Biochemist: The starting design is this minibinder: GANLDPEDPEFRALLRAMSGVNAYFAQYIERSLKRGGLEHIVKVANSRVPALEALVELLREKGFRVRLSEVDMSFPKRYRSPDSRFFLLEAEA

Its target is a DUF501 domain-containing protein from Bacillota: MLRYDKPDQETLDVIKHQLGREPRGVLAVQTLCAYGYPQVIVNRPVSATESDIAIFPTLYWLTCPYLCREMAVLEGEGLIAHFERRIQESPRFAALIEKNHEDYAKRRLSLVPFDVQERLKVEYPERYGVLAQSGVGGIRSSTGVKCLHTHVADYLVHGENPIGAEVMAIFDQPLACPNKQCEGFGQ

Here is the predicted structure of the unmutated complex.
Amino acid sequence: MLRYDKPDQETLDVIKHQLGREPRGVLAVQTLCAYGYPQVIVNRPVSATESDIAIFPTLYWLTCPYLCREMAVLEGEGLIAHFERRIQESPRFAALIEKNHEDYAKRRLSLVPFDVQERLKVEYPERYGVLAQSGVGGIRSSTGVKCLHTHVADYLVHGENPIGAEVMAIFDQPLACPNKQCEGFGQ
Amino acid sequence: GANLDPEDPEFRALLRAMSGVNAYFAQYIERSLKRGGLEHIVKVANSRVPALEALVELLREKGFRVRLSEVDMSFPKRYRSPDSRFFLLEAEA
């Protein structure tokens, strides 16, 4: 069972240093690295005021700077194109991916308060559709910078993301940064 | 249909043998079989190929439809090992 304990300010300061910018909408830290630093965070899918509801389709963010760098290296070596080819060529793989997208969307929607869901359906039906139907990484993100990052983050939380599973299986051992890179963050 | 006790001693032994190559692969296999199946490209040291083949036979004995095919994986250059082989494992209940 996942826990959604709001992180304290010290933890938010660590995440700020990991990301290189002020974190927004952090609901909880979902996983920790071997040294006890944040590795995956879960974000609030919505920011609601009386006059607007902003949506944020990317549910899980990889914050470990070491893992983020390793994902960028793998993206540069063509892993995204490899997975896209697999989806096109294998109906079984495509079905596994579709199921994972459905599960991701259900989890994201479950974190939206019921009254906000009702407001979205009435006032912003297209935004509701995005939250209810888009998958890992929001599928609408064309930037590509963190596509492997979002699948790996989802995998690290649930152990069920097919892309994240294959990416992590490339490594011969559990990943931990060689030098406690996050030591001193948040000070 | 397919039925695998997650505490089956032979299954646990084969998972331990596979996790000697990669713990993430062993974890994913276990979870995916509980969810009805998987399709996964796995990197396996040549010395561990017999353990992977034994896993395939166990899964067939338990009623899964299983295919194992060797594939050519040339693109993850940074993580290539000269004695590693890549296999596409497909299994469904």
């Amino acid at each position: 069972m996942l826990r959604y304990d709001k992180p304290d300010q010290e933890t938010l300061d660590v995440i700020k240093h990991q990301l290189g910018r002020e974190p927004r909408g952090v609901l909880a830290v979902q996983t920790l690295c071997a040294y006890g630093y944040p590795q995956v965070i879960v974000n609030r899918p919505v920011s609601a005021t009386e006059s607007d509801i902003a949506i944020f389709p990317t549910l899980y963010w990889l914050t470990c700077p070491y893992l983020c760098r390793e994902m960028a290296v793998l993206e540069g070596e063509g892993l995204i194109a490899h997975f896209e080819r697999r989806i096109q060529e294998s109906p079984r793989f495509a079905a596994l991916i579709e199921k994972n997208h459905e599960d991701y969307a259900k989890r994201r929607l479950s974190l939206v308060p019921f009254d906000v869901q009702e407001r979205l359906k009435v006032e912003y039906p297209e935004r509701y559709g995005v939250l209810a139907q888009s998958g890992v990484g929001g599928i609408r993100s064309s930037t590509g910078v963190k596509c492997l990052h979002t699948h790996v983050a989802d995998y690290l939380v649930h152990g069920e993301n097919p892309i994240g599973a294959e990416v992590m299986a490339i490594f011969d051992q559990p990943l931990a940064c060689p030098n406690k890179q996050c030591e001193g963050f948040g000070q | 249909g397919a039925n695998l006790d997650p505490e089956d001693p032979e299954f646990r032994a084969l998972l331990r043998a596979m996790s000697g190559v990669n713990a993430y692969f062993a974890q994913y296999i276990e979870r995916s079989l509980k969810r009805g199946g998987l399709e996964h490209i796995v990197k396996v040291a040549n010395s561990r190929v017999p353990a992977l083949e034994a896993l395939v036979e166990l899964l067939r004995e338990k009623g899964f439809r299983v295919r194992l095919s060797e594939v050519d994986m040339s693109f993850p250059k940074r993580y290539r090992s000269p004695d590693s082989r890549f296999f596409l494992l497909e299994a469904e209940a």

How does the binder sit?

Structural biologist: Its second helix rests Y24 and Y28 against target Y155. Its first strand, including E39 and I41, runs past target R86 and E166, and a loop carrying F75 and Y79 reaches target L79 and I170. These structures and all the outcomes are computed, with no experiment behind them.

Biochemist: The first step is E39W. Binder E39 forms a salt bridge with target R86, hydrogen-bonds to S90 and the F93 backbone, and touches R92 and F93. Does the mutation weaken predicted binding?

Structural biologist: Yes, greatly. No reliable pose emerges, probably because bulky tryptophan cannot reproduce that polar network.

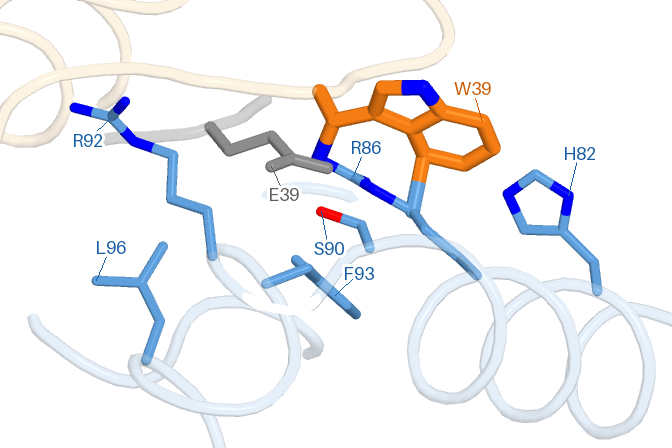
E39W, with the old side chain gray, the new one orange, and target residues including R86, S90 and F93 blue. Only one of the repeated predictions is pictured each time, with dashes for its possible hydrogen bonds; the description keeps to bonds found in a majority of the models.

Biochemist: Binder L38 only grazes target R92 and L96. Is L38R predicted to bind less or more avidly than the incumbent?

Structural biologist: Far less avidly, with no convincing placement. The added positive charge may repel target R92.

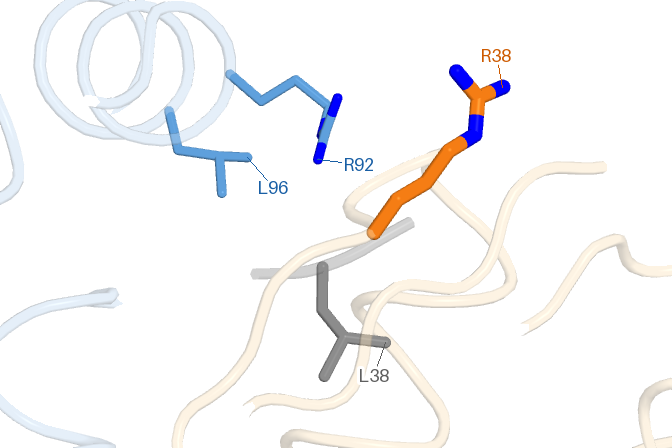
L38R beside target R92 and L96.

Biochemist: Binder I41 lies against target R86, and its backbone hydrogen-bonds to E166. Would you expect I41D to be a stronger or weaker binder?

Structural biologist: Much weaker, by prediction, and its pose is uncertain. Aspartate likely sacrifices packing while bringing negative charge near target E166.

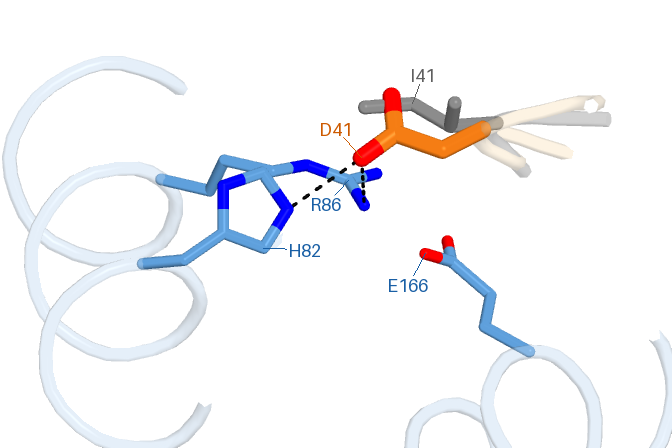
I41D with target H82, R86 and E166.

Biochemist: Does computed binding rise when I41Y replaces that same isoleucine?

Structural biologist: No, it falls. Tyrosine keeps the backbone bond and contacts target H82, R86 and E166, but binder M73 leaves H82. The ring may crowd this site.

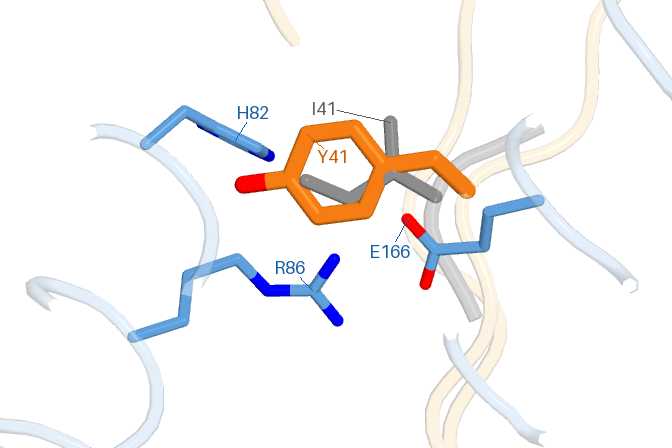
I41Y with target H82, R86 and E166.

Biochemist: Does I41H, at the same spot against target R86, make a weaker binder?

Structural biologist: Yes, weaker in the model. Histidine adds hydrogen bonds to target R86 and E166, yet binder M73 again loses target H82. Those bonds apparently cannot replace a compact hydrophobic fit.

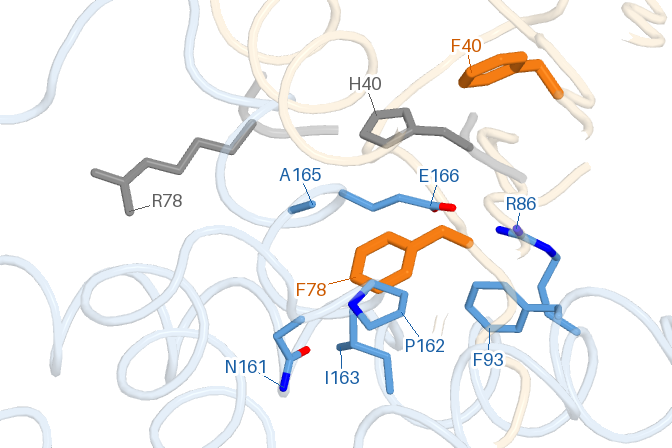
H40F+R78F laid onto the earlier design's pose, with target residues including R86, F93, A165 and E166.

Biochemist: Before going on, consider H40F+R78F, which precedes I41H in the series. Binder H40 touches target E166, while binder R78 pairs with target E70 and leans on V73. Is the variant less or more avid?

Structural biologist: Far less avid, as predicted, and unlike I41H it has no dependable pose. Losing the salt bridge could matter, but neither mutation is tested alone.

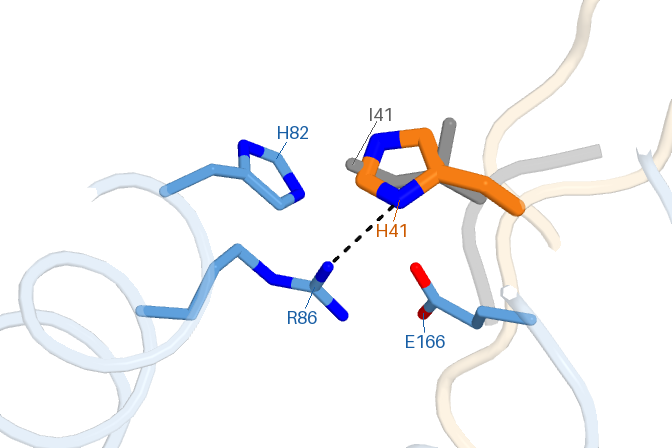
I41H with target H82, R86 and E166.

Biochemist: Binder R35 forms salt bridges with target D103 and E160, near K99. Binder K43 pairs with target D172 and hydrogen-bonds to the I170 backbone. Would you call R35M+K43I stronger or weaker?

Structural biologist: Much weaker in the prediction, which cannot settle on a pose. Removing both positive charges probably leaves those target acids without partners.

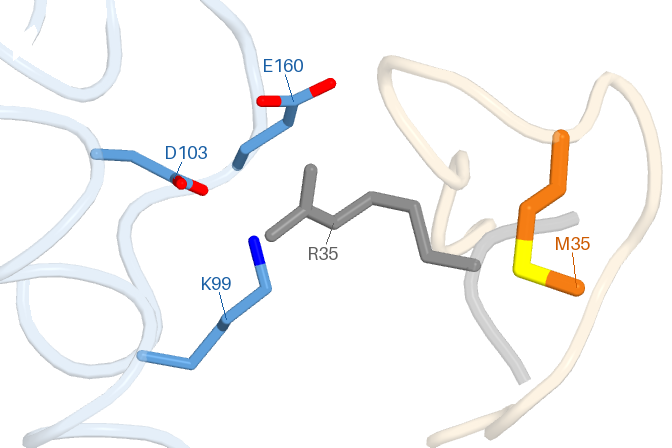
R35M laid onto the earlier design's pose, with target K99, D103 and E160.

Biochemist: I41W+K77L changes the isoleucine against target R86 and a lysine whose backbone bonds to target E77. Does modelled binding rise?

Structural biologist: No, it falls. Tryptophan contacts target H82, R86 and E166, leucine finds no lasting partner, and binder Y24 loses target M168. Bulk at binder position 41 may contribute, though either mutation could be responsible.

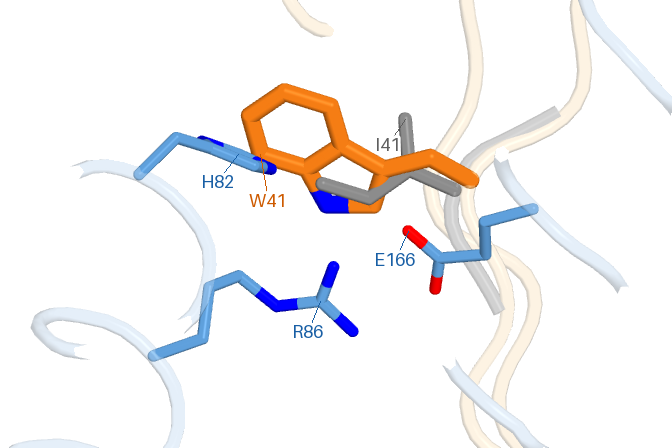
I41W with target H82, R86 and E166.

Biochemist: Binder Y28 nestles among target Y155, E160, P162 and A165, and binder E90 pairs with target R92. Does Y28L+E90Q weaken predicted binding?

Structural biologist: Yes, severely, leaving no trustworthy pose. Giving up both a broad aromatic contact and a salt bridge plausibly costs too much.

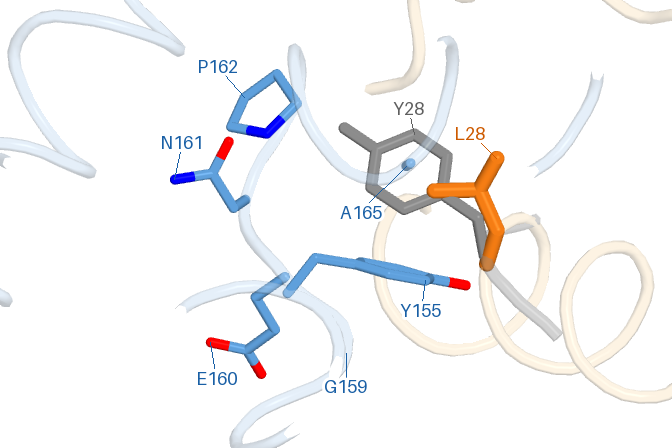
Y28L with target residues including Y155, E160, P162 and A165.

Biochemist: I41R+F75H replaces the isoleucine beside target R86 and a phenylalanine resting on target L79 and H82. Should it bind less or more avidly?

Structural biologist: Less avidly, the model says. Arginine sits near the like charge of target R86, and histidine trades the packing for a hydrogen bond to the target's E77 backbone. Both could hurt. The start remains the incumbent.

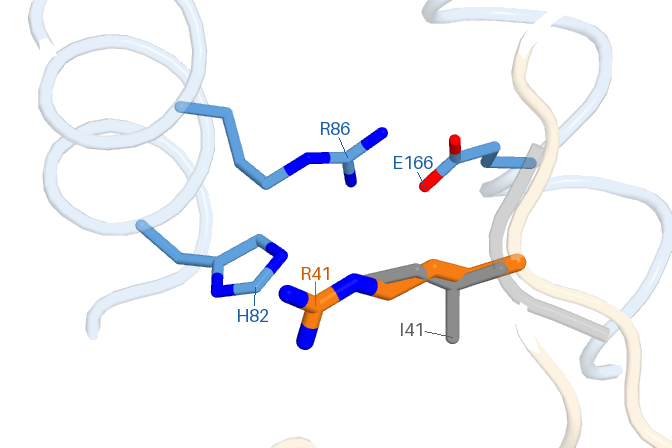
I41R with target H82, R86 and E166.

Biochemist: Binder V21 has no consistent target contact, and binder P76 just brushes target E77 and L79. Would V21S+P76L be stronger or weaker?

Structural biologist: Much stronger, by prediction, so it becomes the incumbent. Serine has no steady partner either, and leucine only skims target L74, E77 and I170. Binder F75 gains target G78, while binder R35 loses its bridge to target D103. These contacts don't explain so large a gain.

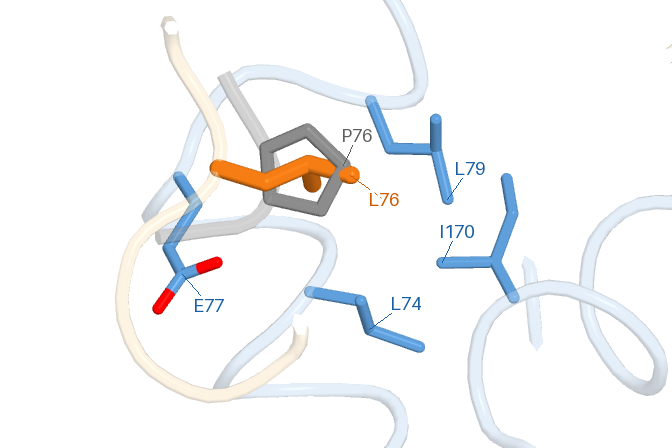
P76L with target L74, E77, L79 and I170.

Biochemist: In this incumbent, binder K43 rests on target I170. Does computed binding rise after K43E?

Structural biologist: No, it falls. The new residue hydrogen-bonds to the backbones of target I170 and D172, but its charge lies near D172, and binder Y28 loses target Y155 and E160. Repulsion may outweigh the added bonds.

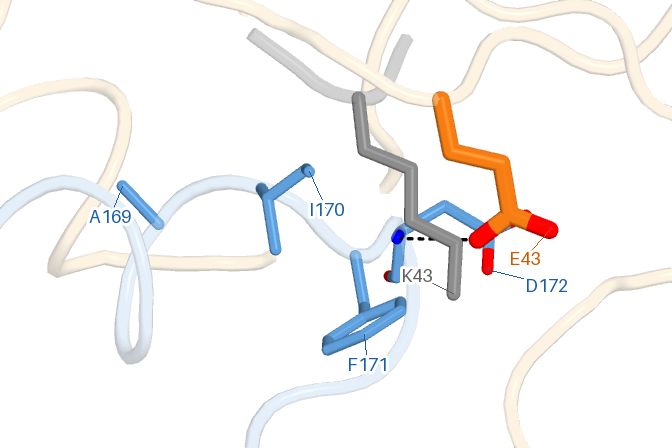
K43E with target A169, I170, F171 and D172.

Biochemist: Neither A23 nor G37 of the binder steadily touches the target. Does A23P+G37V make a weaker binder?

Structural biologist: No, a stronger one in the model, and both mutations carry forward. Valine lies against target R92. Proline makes no lasting contact but might steady the start of the second helix. Their contributions can't be separated.

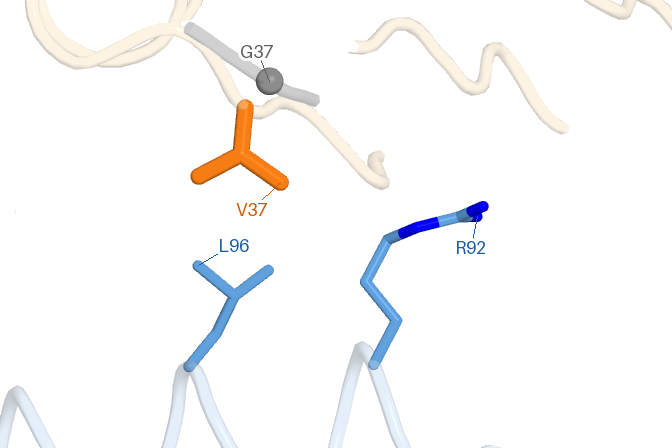
G37V beside target R92 and L96.

Biochemist: Binder H40 now touches target A165 and E166, while binder S84 has no regular target partner. Does H40Y+S84T bind less or more avidly?

Structural biologist: About equally, as predicted, so the incumbent stays. Tyrosine keeps that packing and adds a hydrogen bond to the target's A165 backbone, with no evident benefit for the pair.

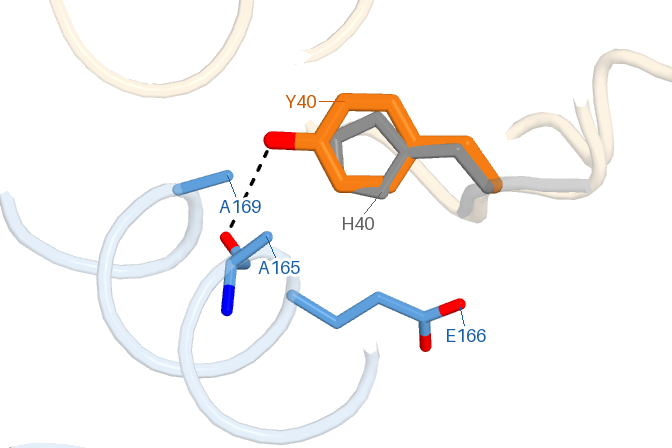
H40Y with target A165, E166 and A169.

Biochemist: Binder F25 scarcely reaches target A169. Would you call F25P stronger or weaker?

Structural biologist: Stronger in the prediction, and it is kept. Proline settles against target A169, binder P23 reaches target P174, and binder L76 closes on target I170, although binder Y28 loses target Y155. A small, rigid residue may let the helix seat better.

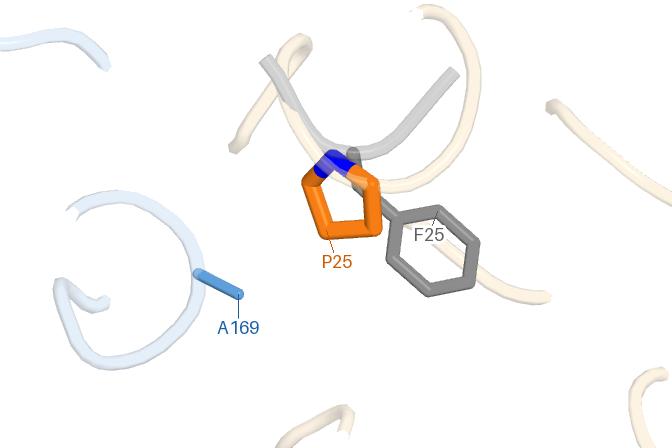
F25P beside target A169.

Biochemist: Which design ranks best overall?

Structural biologist: The one carrying V21S+A23P+F25P+G37V+P76L, predicted to bind far better than the start, with a confidently modelled interface: GANLDPEDPEFRALLRAMSGSNPYPAQYIERSLKRGVLEHIVKVANSRVPALEALVELLREKGFRVRLSEVDMSFLKRYRSPDSRFFLLEAEA

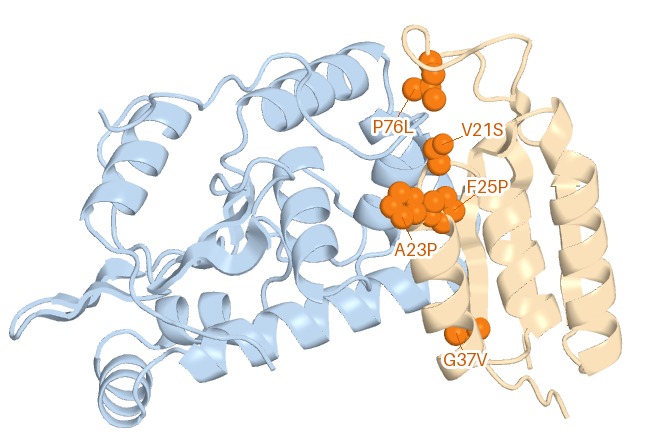
The final complex, with the target pale blue, the binder pale orange, and side chains differing from the start as orange spheres.

Biochemist: So what does this target want from a binder?

Structural biologist: The predictions favor complementary charges: binder E39, supported by E90 and E92, facing target R86 and R92, and binder R35, K43 and R78 facing target E160, D172 and E70. They favor compact, hydrophobic isoleucine at binder position 41 and proline at 25. Binder Y24, Y28, F75 and Y79 supply aromatic packing, though none is tested alone. Binder S21 with L76, and P23 with V37, are favored as pairs.

They disfavor tryptophan at binder position 39, rings or charges at 41, and like charges brought together, as with arginine at 38 or glutamate at 43. Extra hydrogen bonds alone do not promise better predicted binding.